Biochemist: The target is a putative pterin-4-alpha-carbinolamine dehydratase: MPRLSEAEIAEQLAQRPDWSLENNEIVRTFRLANFPAAIAFVTHVAFLAEAAGHHPDIDIRYNRVRLALTTHDAGGLTEKDFALAAAIDEIMG

The starting binder is this nanobody: QVQLQESGGGLVQAGGSLRLSCAASGRTSSIRTMGWFRQAPGKEREFVAAIILLYGALYDADSVKGRFAISRDNAKNTVYLQMNSLKPEDTAVYYCAAATGKGPYDSEGRYDYWGQGTQVTVSS

Co-folded model of the target and the binder:
């Protein structure tokens, strides 16, 4: 999977305003109703990630879940990162 | 198919608190998102806060962050807006809204159903 150019990354992020670029990662933090809801949300994300064969870094702080996506083999962002970000956004509609 | 009824508005002194309620009735199982919007005289209606019913994901506008909190009573199909540290600039008609479809949580166009609104007036 080829690494995306800066222009391609900007185009993708324009479509996904809740995700931000941090170095070579795209990041989004979700705030859920409570800790059990955060865990349930993470479990939903885990099923999406496993089905995609592509997995985010996940940081859980109480009701806040930080997801970070990058493609290590490519040394940066690829279409896989944005495809999974889109699937994760779809959970919330 | 969905009816929304706000309550809890009124007159309050600056620095005070109010709790708004929005009861949903009718075909409520189709609701995906509930939100609060407000409109001050002579201004456009603006987003205040939203909750996505799945996992209770919470969103609020920067202008109210840390002061207002949206919440939901799962058993009663009711959402609340807890309003603390009220300022005169919070004076507005507050509208409850519900969405059955997809779209940005802070866009008026996402929301299919609207309440009549409740007046909140914050005096100095």
């Amino acid at each position: 999977m080829p690494r995306l150019s800066e222009a391609e990354i900007a185009e993708q992020l324009a479509q996904r305003p809740d995700w931000s670029l941090e170095n070579n990662e795209i990041v989004r933090t979700f705030r859920l109703a409570n800790f059990p809801a955060a865990i349930a949300f993470v479990t939903h994300v885990a099923f999406l990630a496993e089905a995609a064969g592509h997995h985010p870094d996940i940081d859980i702080r109480y009701n806040r879940v930080r997801l970070a996506l990058t493609t290590h083999d490519a040394g940066g962002l690829t279409e896989k990162d944005f495809a999974l970000a889109a699937a994760i956004d779809e959970i919330m509609g | 198919q969905v009816q929304l009824q706000e309550s809890g508005g009124g007159l309050v002194q600056a620095g005070g608190s109010l709790r708004l309620s929005c009861a949903a009735s009718g075909r409520t199982s189709s609701i995906r998102t509930m939100g609060w919007f407000r409109q001050a005289p002579g201004k456009e209606r603006e987003f205040v806060a939203a909750i996505i019913l799945l996992y209770g994901a919470l969103y609020d506008a920067d202008s109210v962050k840390g002061r207002f909190a949206i919440s939901r009573d799962n058993a009663k199909n009711t959402v609340y807006l807890q309003m603390n540290s009220l300022k005169p600039e919070d004076t507005a008609v507050y509208y409850c809204a519900a969405a059955t479809g997809k779209g940005p949580y802070d866009s008026e166009g996402r929301y299919d159903y609207w309440g009549q609104g409740t007046q909140v007036t914050v005096s100095s």

How does it sit?

Structural biologist: All structures and binding effects here are computed estimates, untested by experiment. Numbering is sequential along each chain. In the binder's CDR2, Y55 nestles against target L32, A40, F41 and I91, while the backbone at Y55, G56 and L58 pairs with target A33 and R31. Framework D60 forms a salt bridge with target R31, and CDR3 reaches the target's C-terminus.

Biochemist: What do the binder swaps K102H, G103S and R110Q do?

Structural biologist: K102 forms a salt bridge with target E90 and rests on G93; G103 and R110 graze the target's tail. Predicted binding is weaker, so the start remains the working design. H102 keeps the G93 contact but loses the bridge, a plausible cost, although Q110 also loses touch.

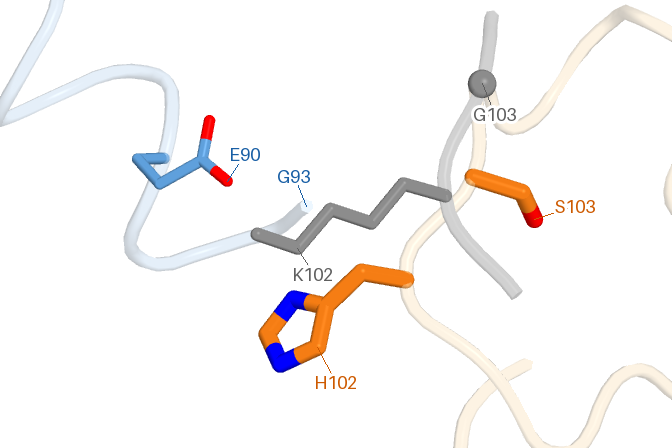
K102H and G103S near target E90 and G93, with old side chains gray, new ones orange and target residues blue. Each close-up shows one of several predicted models, with close polar atoms joined by dashes; the text goes by what most predictions agree on, which may be fewer bonds.

Biochemist: And Y55L?

Structural biologist: Besides covering the target's hydrophobic patch around F41, Y55 hydrogen-bonds to target H44. The modelled interface deteriorates sharply, and the variant has no reliable placement. Leucine is hydrophobic too, so the site probably needs the broad ring, the hydroxyl or both.

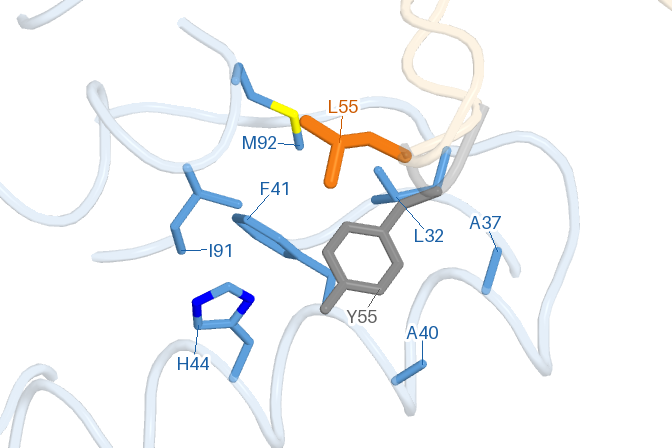
Y55L overlaid on the working design's pose, among target L32, F41, H44 and I91.

Biochemist: What about Y105R in CDR3?

Structural biologist: Y105 only brushes D18, in a target loop. Predicted binding is stronger, and this becomes the working design. R105 forms a salt bridge with D18, which apparently outweighs sitting near the target's positive R28.

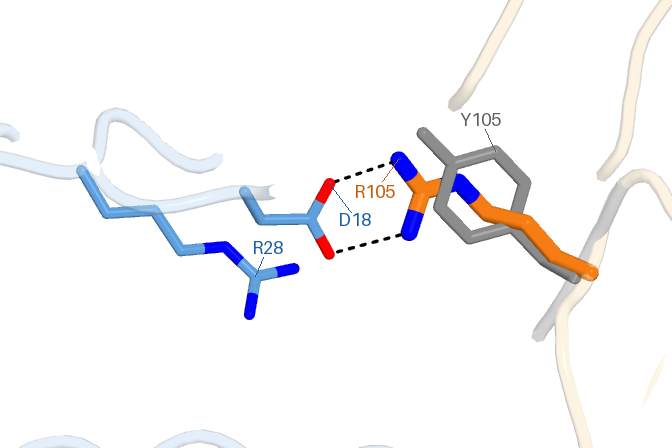
Y105R beside target D18 and R28.

Biochemist: How do R32N, L58Y and K102R fare?

Structural biologist: R32 in CDR1 skims target M92 and G93, L58 lies against target R31, and K102 pairs with E90. The modelled interface improves, and all three carry forward. Y58 keeps the backbone pairing while reaching target L32 and hydrogen-bonding to N63. R102 adds a bond to E90's backbone, and binder N32 has no lasting contact. Either larger side chain could explain the gain, but no swap is isolated.

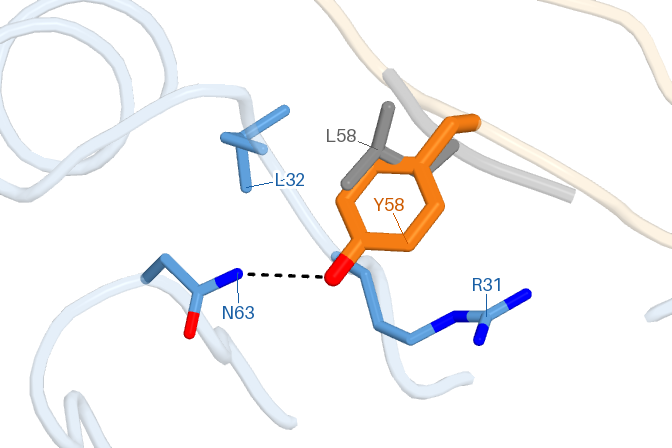
L58Y with target R31, L32 and N63.

Biochemist: What happens with G56S, Y58N and R110T?

Structural biologist: G56 bonds to target A33's backbone, Y58 covers R31 and L32, and R110 grazes the tail. Predicted binding is much weaker, with no dependable pose. Replacing glycine and removing a nearby ring may disturb CDR2's backbone pairing.

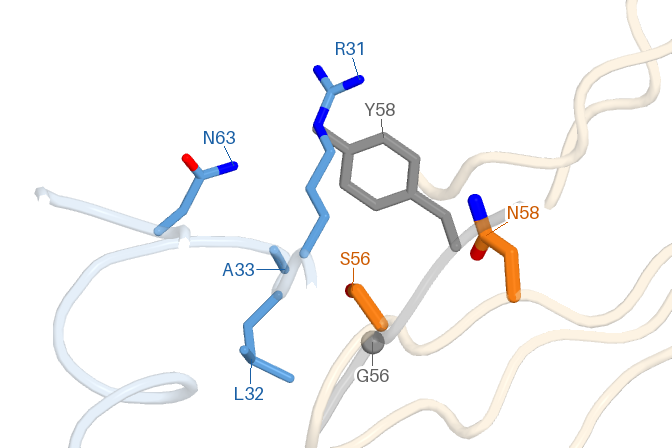
Y58N and G56S near target R31, L32, A33 and N63.

Biochemist: And Y55Q, G56S and Y58R together?

Structural biologist: The residues being replaced all pair with the backbone of target R31 or A33, and Y55 covers the hydrophobic patch. Here the modelled interface deteriorates greatly. New contacts are uncertain, but glutamine may be too polar for the patch, and R58 could repel target R31.

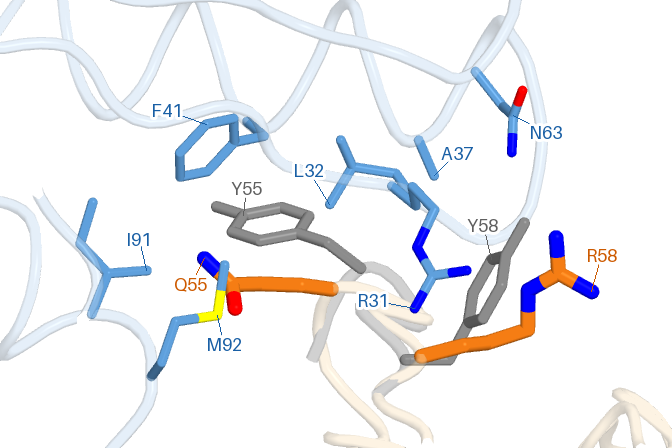
Y55Q and Y58R overlaid on the working design's pose, near target R31, F41, N63 and I91.

Biochemist: What about Y58L, R102K and R105Y?

Structural biologist: Y58 reaches target L32 and N63, while the arginines pair with target E90 and D18. Predicted binding is weaker. L58 loses that reach, K102 keeps its salt bridge without the backbone bond, and Y105 offers D18 a hydrogen bond in place of a charge pair. This supports the earlier gains collectively.

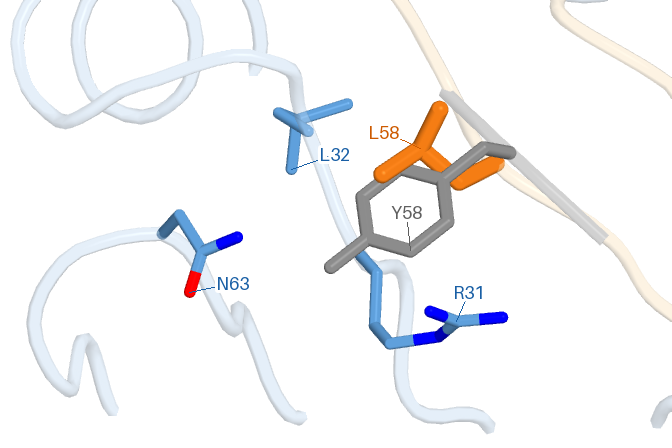
Y58L beside target R31, L32 and N63.

Biochemist: What does G56Y do alone?

Structural biologist: G56 meets target A33 backbone to backbone. The swap makes predicted binding far weaker and leaves the pose unresolved. The loop probably needs glycine's small size or unusual backbone freedom to approach so closely.

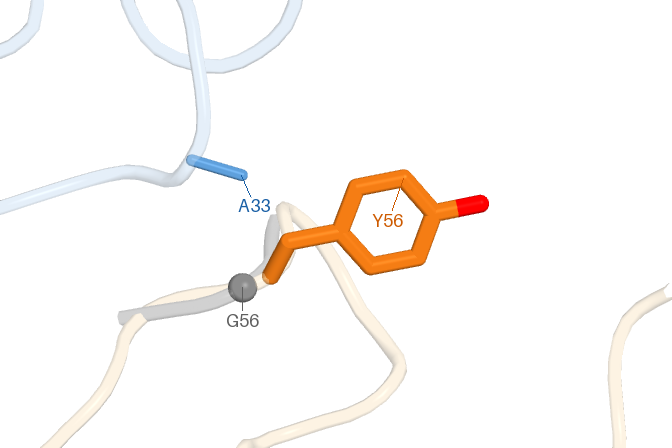
G56Y next to target A33.

Biochemist: How about Y58E, Y59D and R110Q?

Structural biologist: Y58 rests on target R31, Y59 hydrogen-bonds to R28 on the same strand, and R110 skims the tail. The modelled interface deteriorates badly, leaving no trustworthy contacts. Acids might seem natural partners for target arginines, but charge apparently cannot replace the tyrosines' reach and packing in this combination.

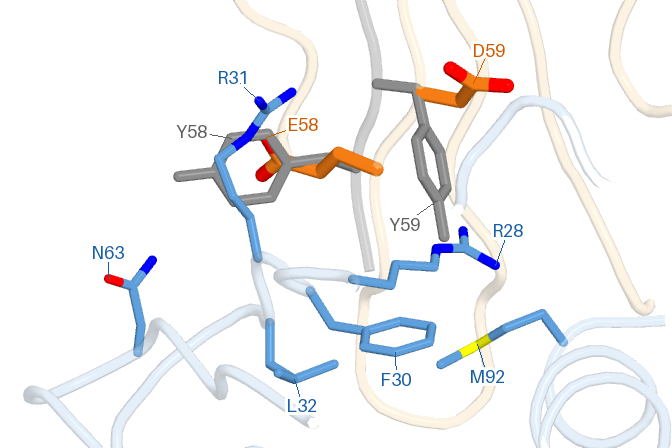
Y58E and Y59D near target R28, F30, R31 and N63.

Biochemist: And the binder swaps T33A, S107D and G109E?

Structural biologist: None of these residues, in CDR1 and CDR3, touches the target consistently. Predicted binding is stronger, and the working design takes all three. The replacements make no steady contact either, so their contacts don't explain the gain. Binder R110 now hydrogen-bonds to target M92's backbone, possibly reflecting a shift in CDR3.

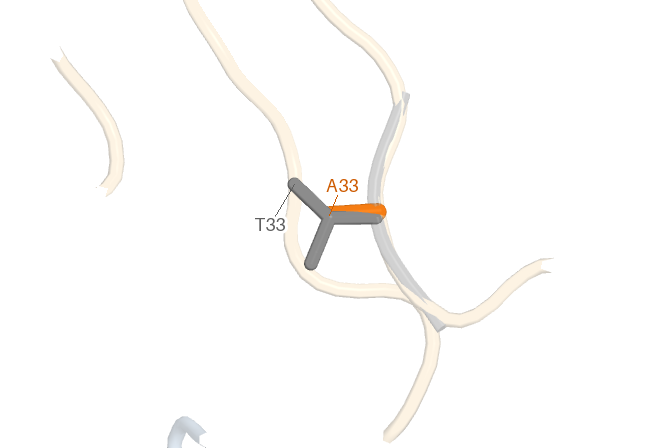
Binder T33A, with no target residue close enough to draw.

Biochemist: What comes of Y55R, R102F and R110T?

Structural biologist: Y55 occupies the hydrophobic patch, R102 pairs with target E90, and R110 holds M92's backbone. Predicted binding is far weaker, and no clear pose emerges. Putting charge into the patch while removing it opposite E90 could hurt at both sites.

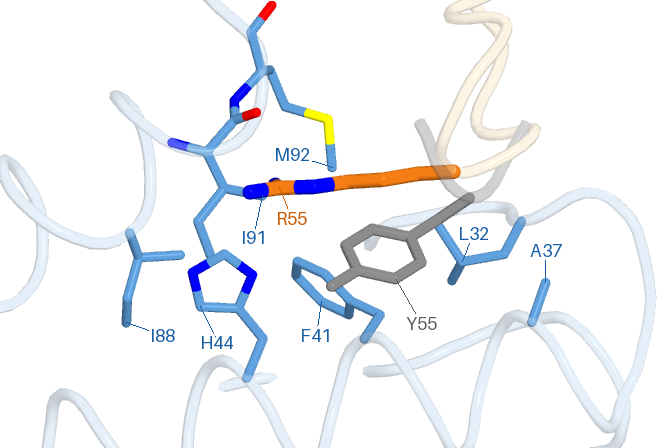
Y55R overlaid on the working design's pose, among target L32, F41, H44 and I91.

Biochemist: And Y55V by itself?

Structural biologist: Y55 spans target L32, A40, F41, H44 and I91. With valine, the modelled interface deteriorates severely and the binder's placement is uncertain. Like leucine, valine probably leaves the patch underfilled, and its side chain cannot hydrogen-bond to H44.

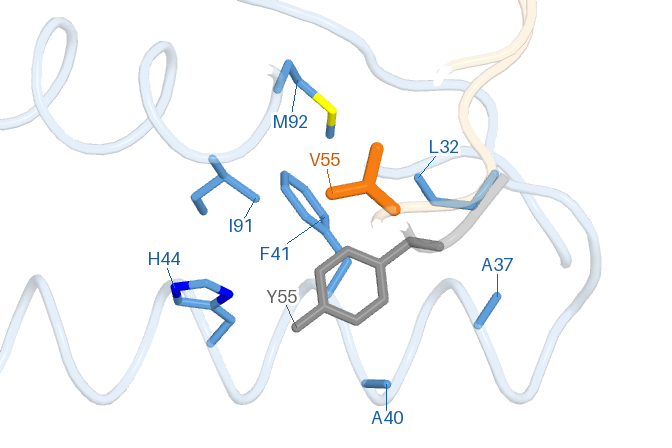
Y55V overlaid on the working design's pose, near target A40, F41, H44 and I91.

Biochemist: What about A33T, I52Q and Y58L?

Structural biologist: Binder A33 has no stable contact, I52 leans on target M92, and Y58 reaches target L32 and N63. Predicted binding comes out weaker. T33 grazes M92, Q52 bonds to its backbone, and binder R102 gains a bond to E90's backbone, but L58 loses L32 and N63. The added hydrogen bonds seemingly fail to cover that loss, though a polar residue at 52 may carry its own cost.

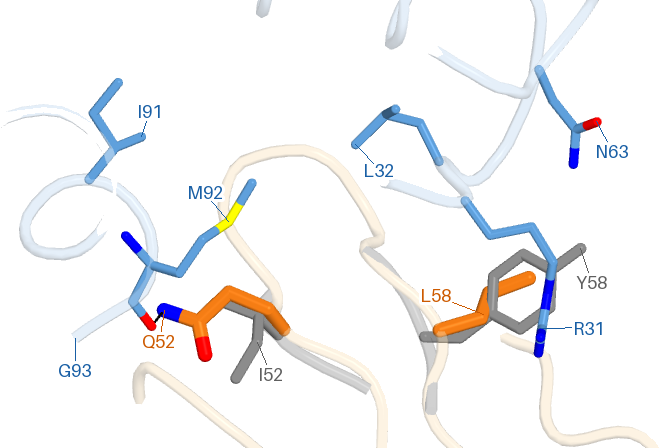
Y58L and I52Q with target R31, L32, N63 and M92.

Biochemist: What happens in the variant with Y55M, R105N and R110D?

Structural biologist: Y55 fills the patch and bonds to target H44, R105 pairs with target D18, and R110 bonds to the backbone of target M92. Predicted binding is much weaker, and the new contacts cannot be assigned. Methionine is long and hydrophobic but lacks tyrosine's ring and hydroxyl. Neutral N105 cannot form a salt bridge, and D110 would bring negative charge toward the target's acidic end, so any of the three may contribute.

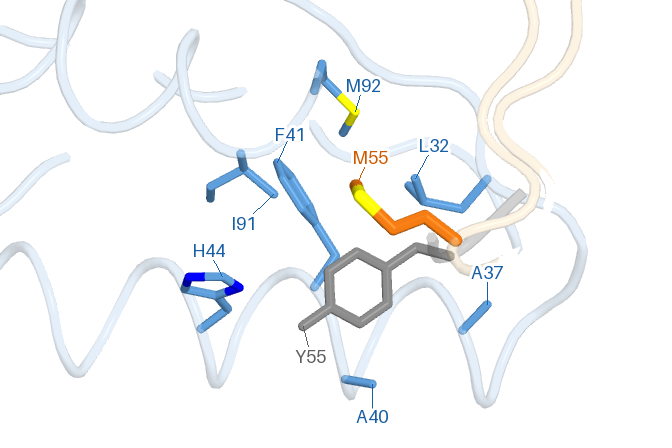
Y55M overlaid on the working design's pose, among target L32, F41, H44 and I91.

Biochemist: How do L54R, Y58L and R102K compare?

Structural biologist: L54 lightly touches target I91, Y58 covers R31 and L32, and R102 pairs with E90. The modelled interface deteriorates. R54 lies against I91 and bonds to its backbone, but L58 touches only R31, K102 makes no salt bridge, and binder R110 releases M92. Those losses probably outweigh the local gain.

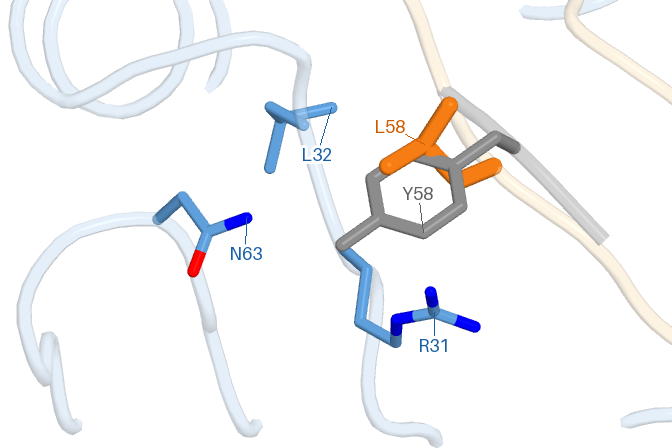
Y58L near target R31, L32 and N63.

Biochemist: What does R110N do?

Structural biologist: R110 reaches from CDR3 to hydrogen-bond with target M92's backbone. This single swap leaves predicted binding far weaker. N110 makes no lasting contact, and binder R105 loses its salt bridge with target D18, although R102 gains a bond to target E90's backbone. Asparagine is probably too short to span the gap, and the changes elsewhere suggest that R110 helps position the whole loop.

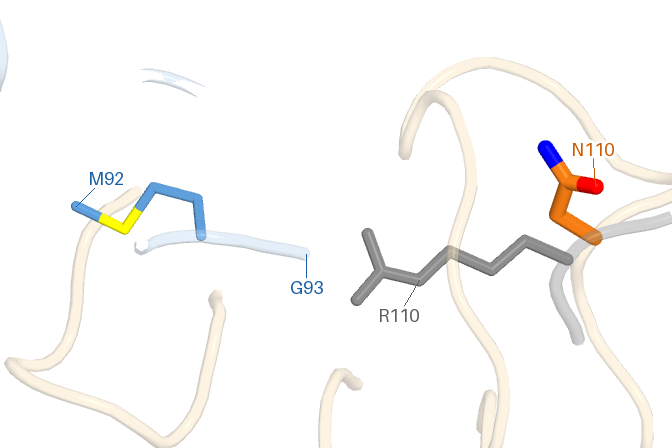
R110N near target M92 and G93.

Biochemist: And G56R, Y58W and R110L?

Structural biologist: G56 and Y58 pair with the backbone of target A33 and R31, Y58 also bonds to target N63, and R110 holds M92. The modelled interface deteriorates steeply, without a settled pose. Swaps at 56 and 110 have each been very costly alone, so this variant says little about whether tryptophan could serve at 58.

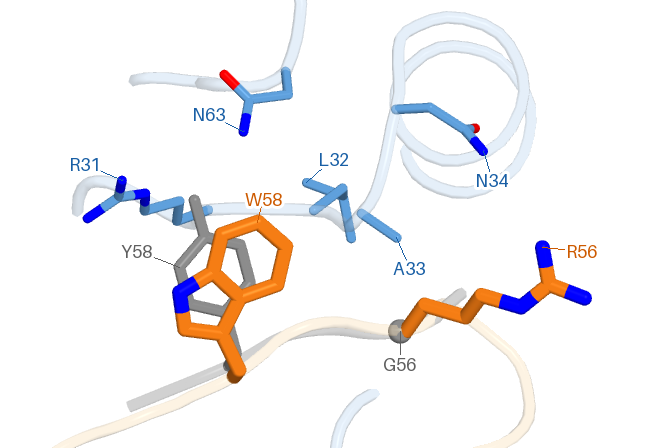
Y58W and G56R near target R31, L32, A33 and N63.

Biochemist: How do Y55W, G56I and A57D fare?

Structural biologist: These are neighbors in CDR2: Y55 covers the patch, G56 meets target A33, and A57 rests against target M92. Predicted binding is far weaker, and the variant cannot be placed reliably. Tryptophan keeps an aromatic surface but is bulkier and has no hydroxyl. Branched isoleucine may strain the loop, and aspartate would put charge against a methionine. Their effects cannot be separated.

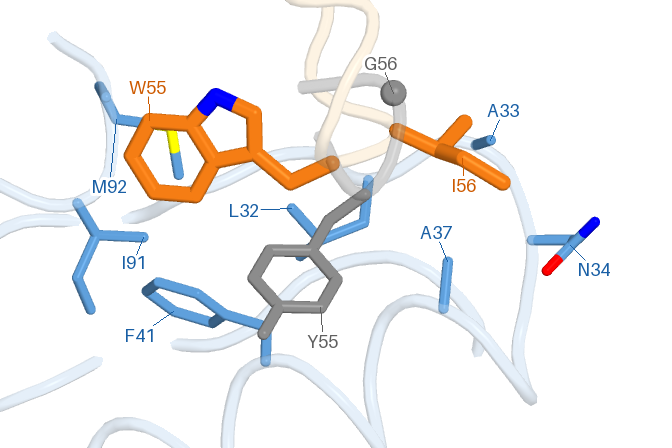
Y55W and G56I overlaid on the working design's pose, near target L32, A33, F41 and I91.

Biochemist: What about I52M, L54T and A57R?

Structural biologist: I52 and A57 both press against target M92, while L54 brushes target I91. The modelled interface deteriorates greatly, and no dependable contacts emerge. Arginine may be too large and too charged for the space alanine occupies, though the other swaps could also disturb the packing at the end of this target helix.

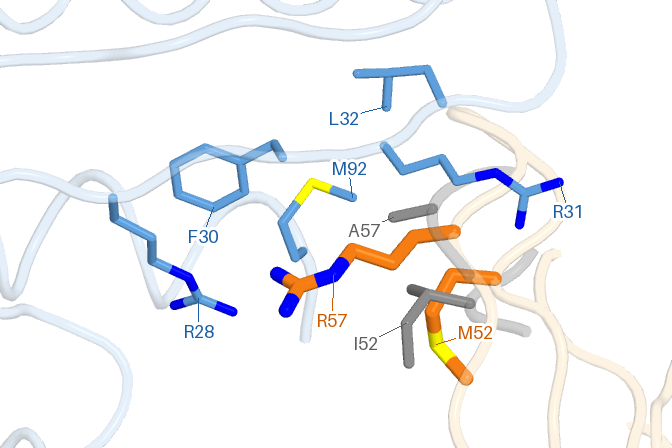
A57R and I52M near target F30, R31, L32 and M92.

Biochemist: Which design comes out best overall?

Structural biologist: The working design carrying R32N, T33A, L58Y, K102R, Y105R, S107D and G109E, whose predicted binding is far stronger than the start's, with a confidently modelled interface. Its sequence is: QVQLQESGGGLVQAGGSLRLSCAASGRTSSINAMGWFRQAPGKEREFVAAIILLYGAYYDADSVKGRFAISRDNAKNTVYLQMNSLKPEDTAVYYCAAATGRGPRDDEERYDYWGQGTQVTVSS

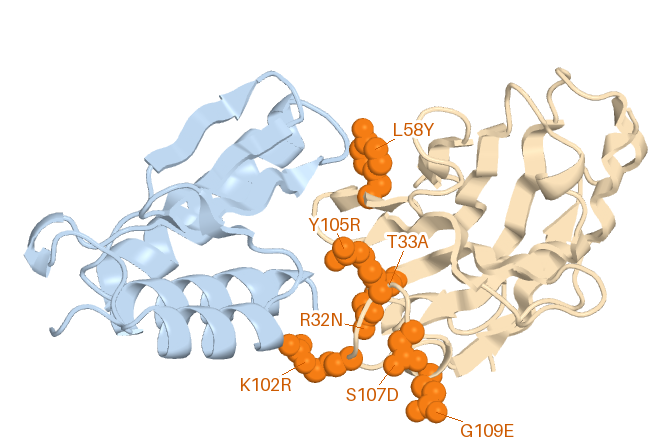
The whole final complex, with the target pale blue, the binder pale orange and the side chains that differ from the start as orange spheres.

Biochemist: So what does this target want from a binder?

Structural biologist: The predictions favor a CDR2 that pairs its backbone with target R31 and A33. They favor tyrosine at binder position 55 to cover the hydrophobic patch and bond to H44, glycine at 56, and tyrosine at 58 to reach target L32 and N63. Nonpolar I52 and small A57 sit against target M92, while Y59 and D60 meet target R28 and R31. Of these positions, only 55 and 56 are tested alone.

In CDR3, the predictions favor arginines: at 102 for target E90, at 105 for target D18, and at 110 for the backbone of target M92. They argue against trading Y55 for an aliphatic residue, adding bulk at 56 or shortening R110. Less certainly, because those swaps come in combinations, they also argue against putting charge at 57, 58 or 59.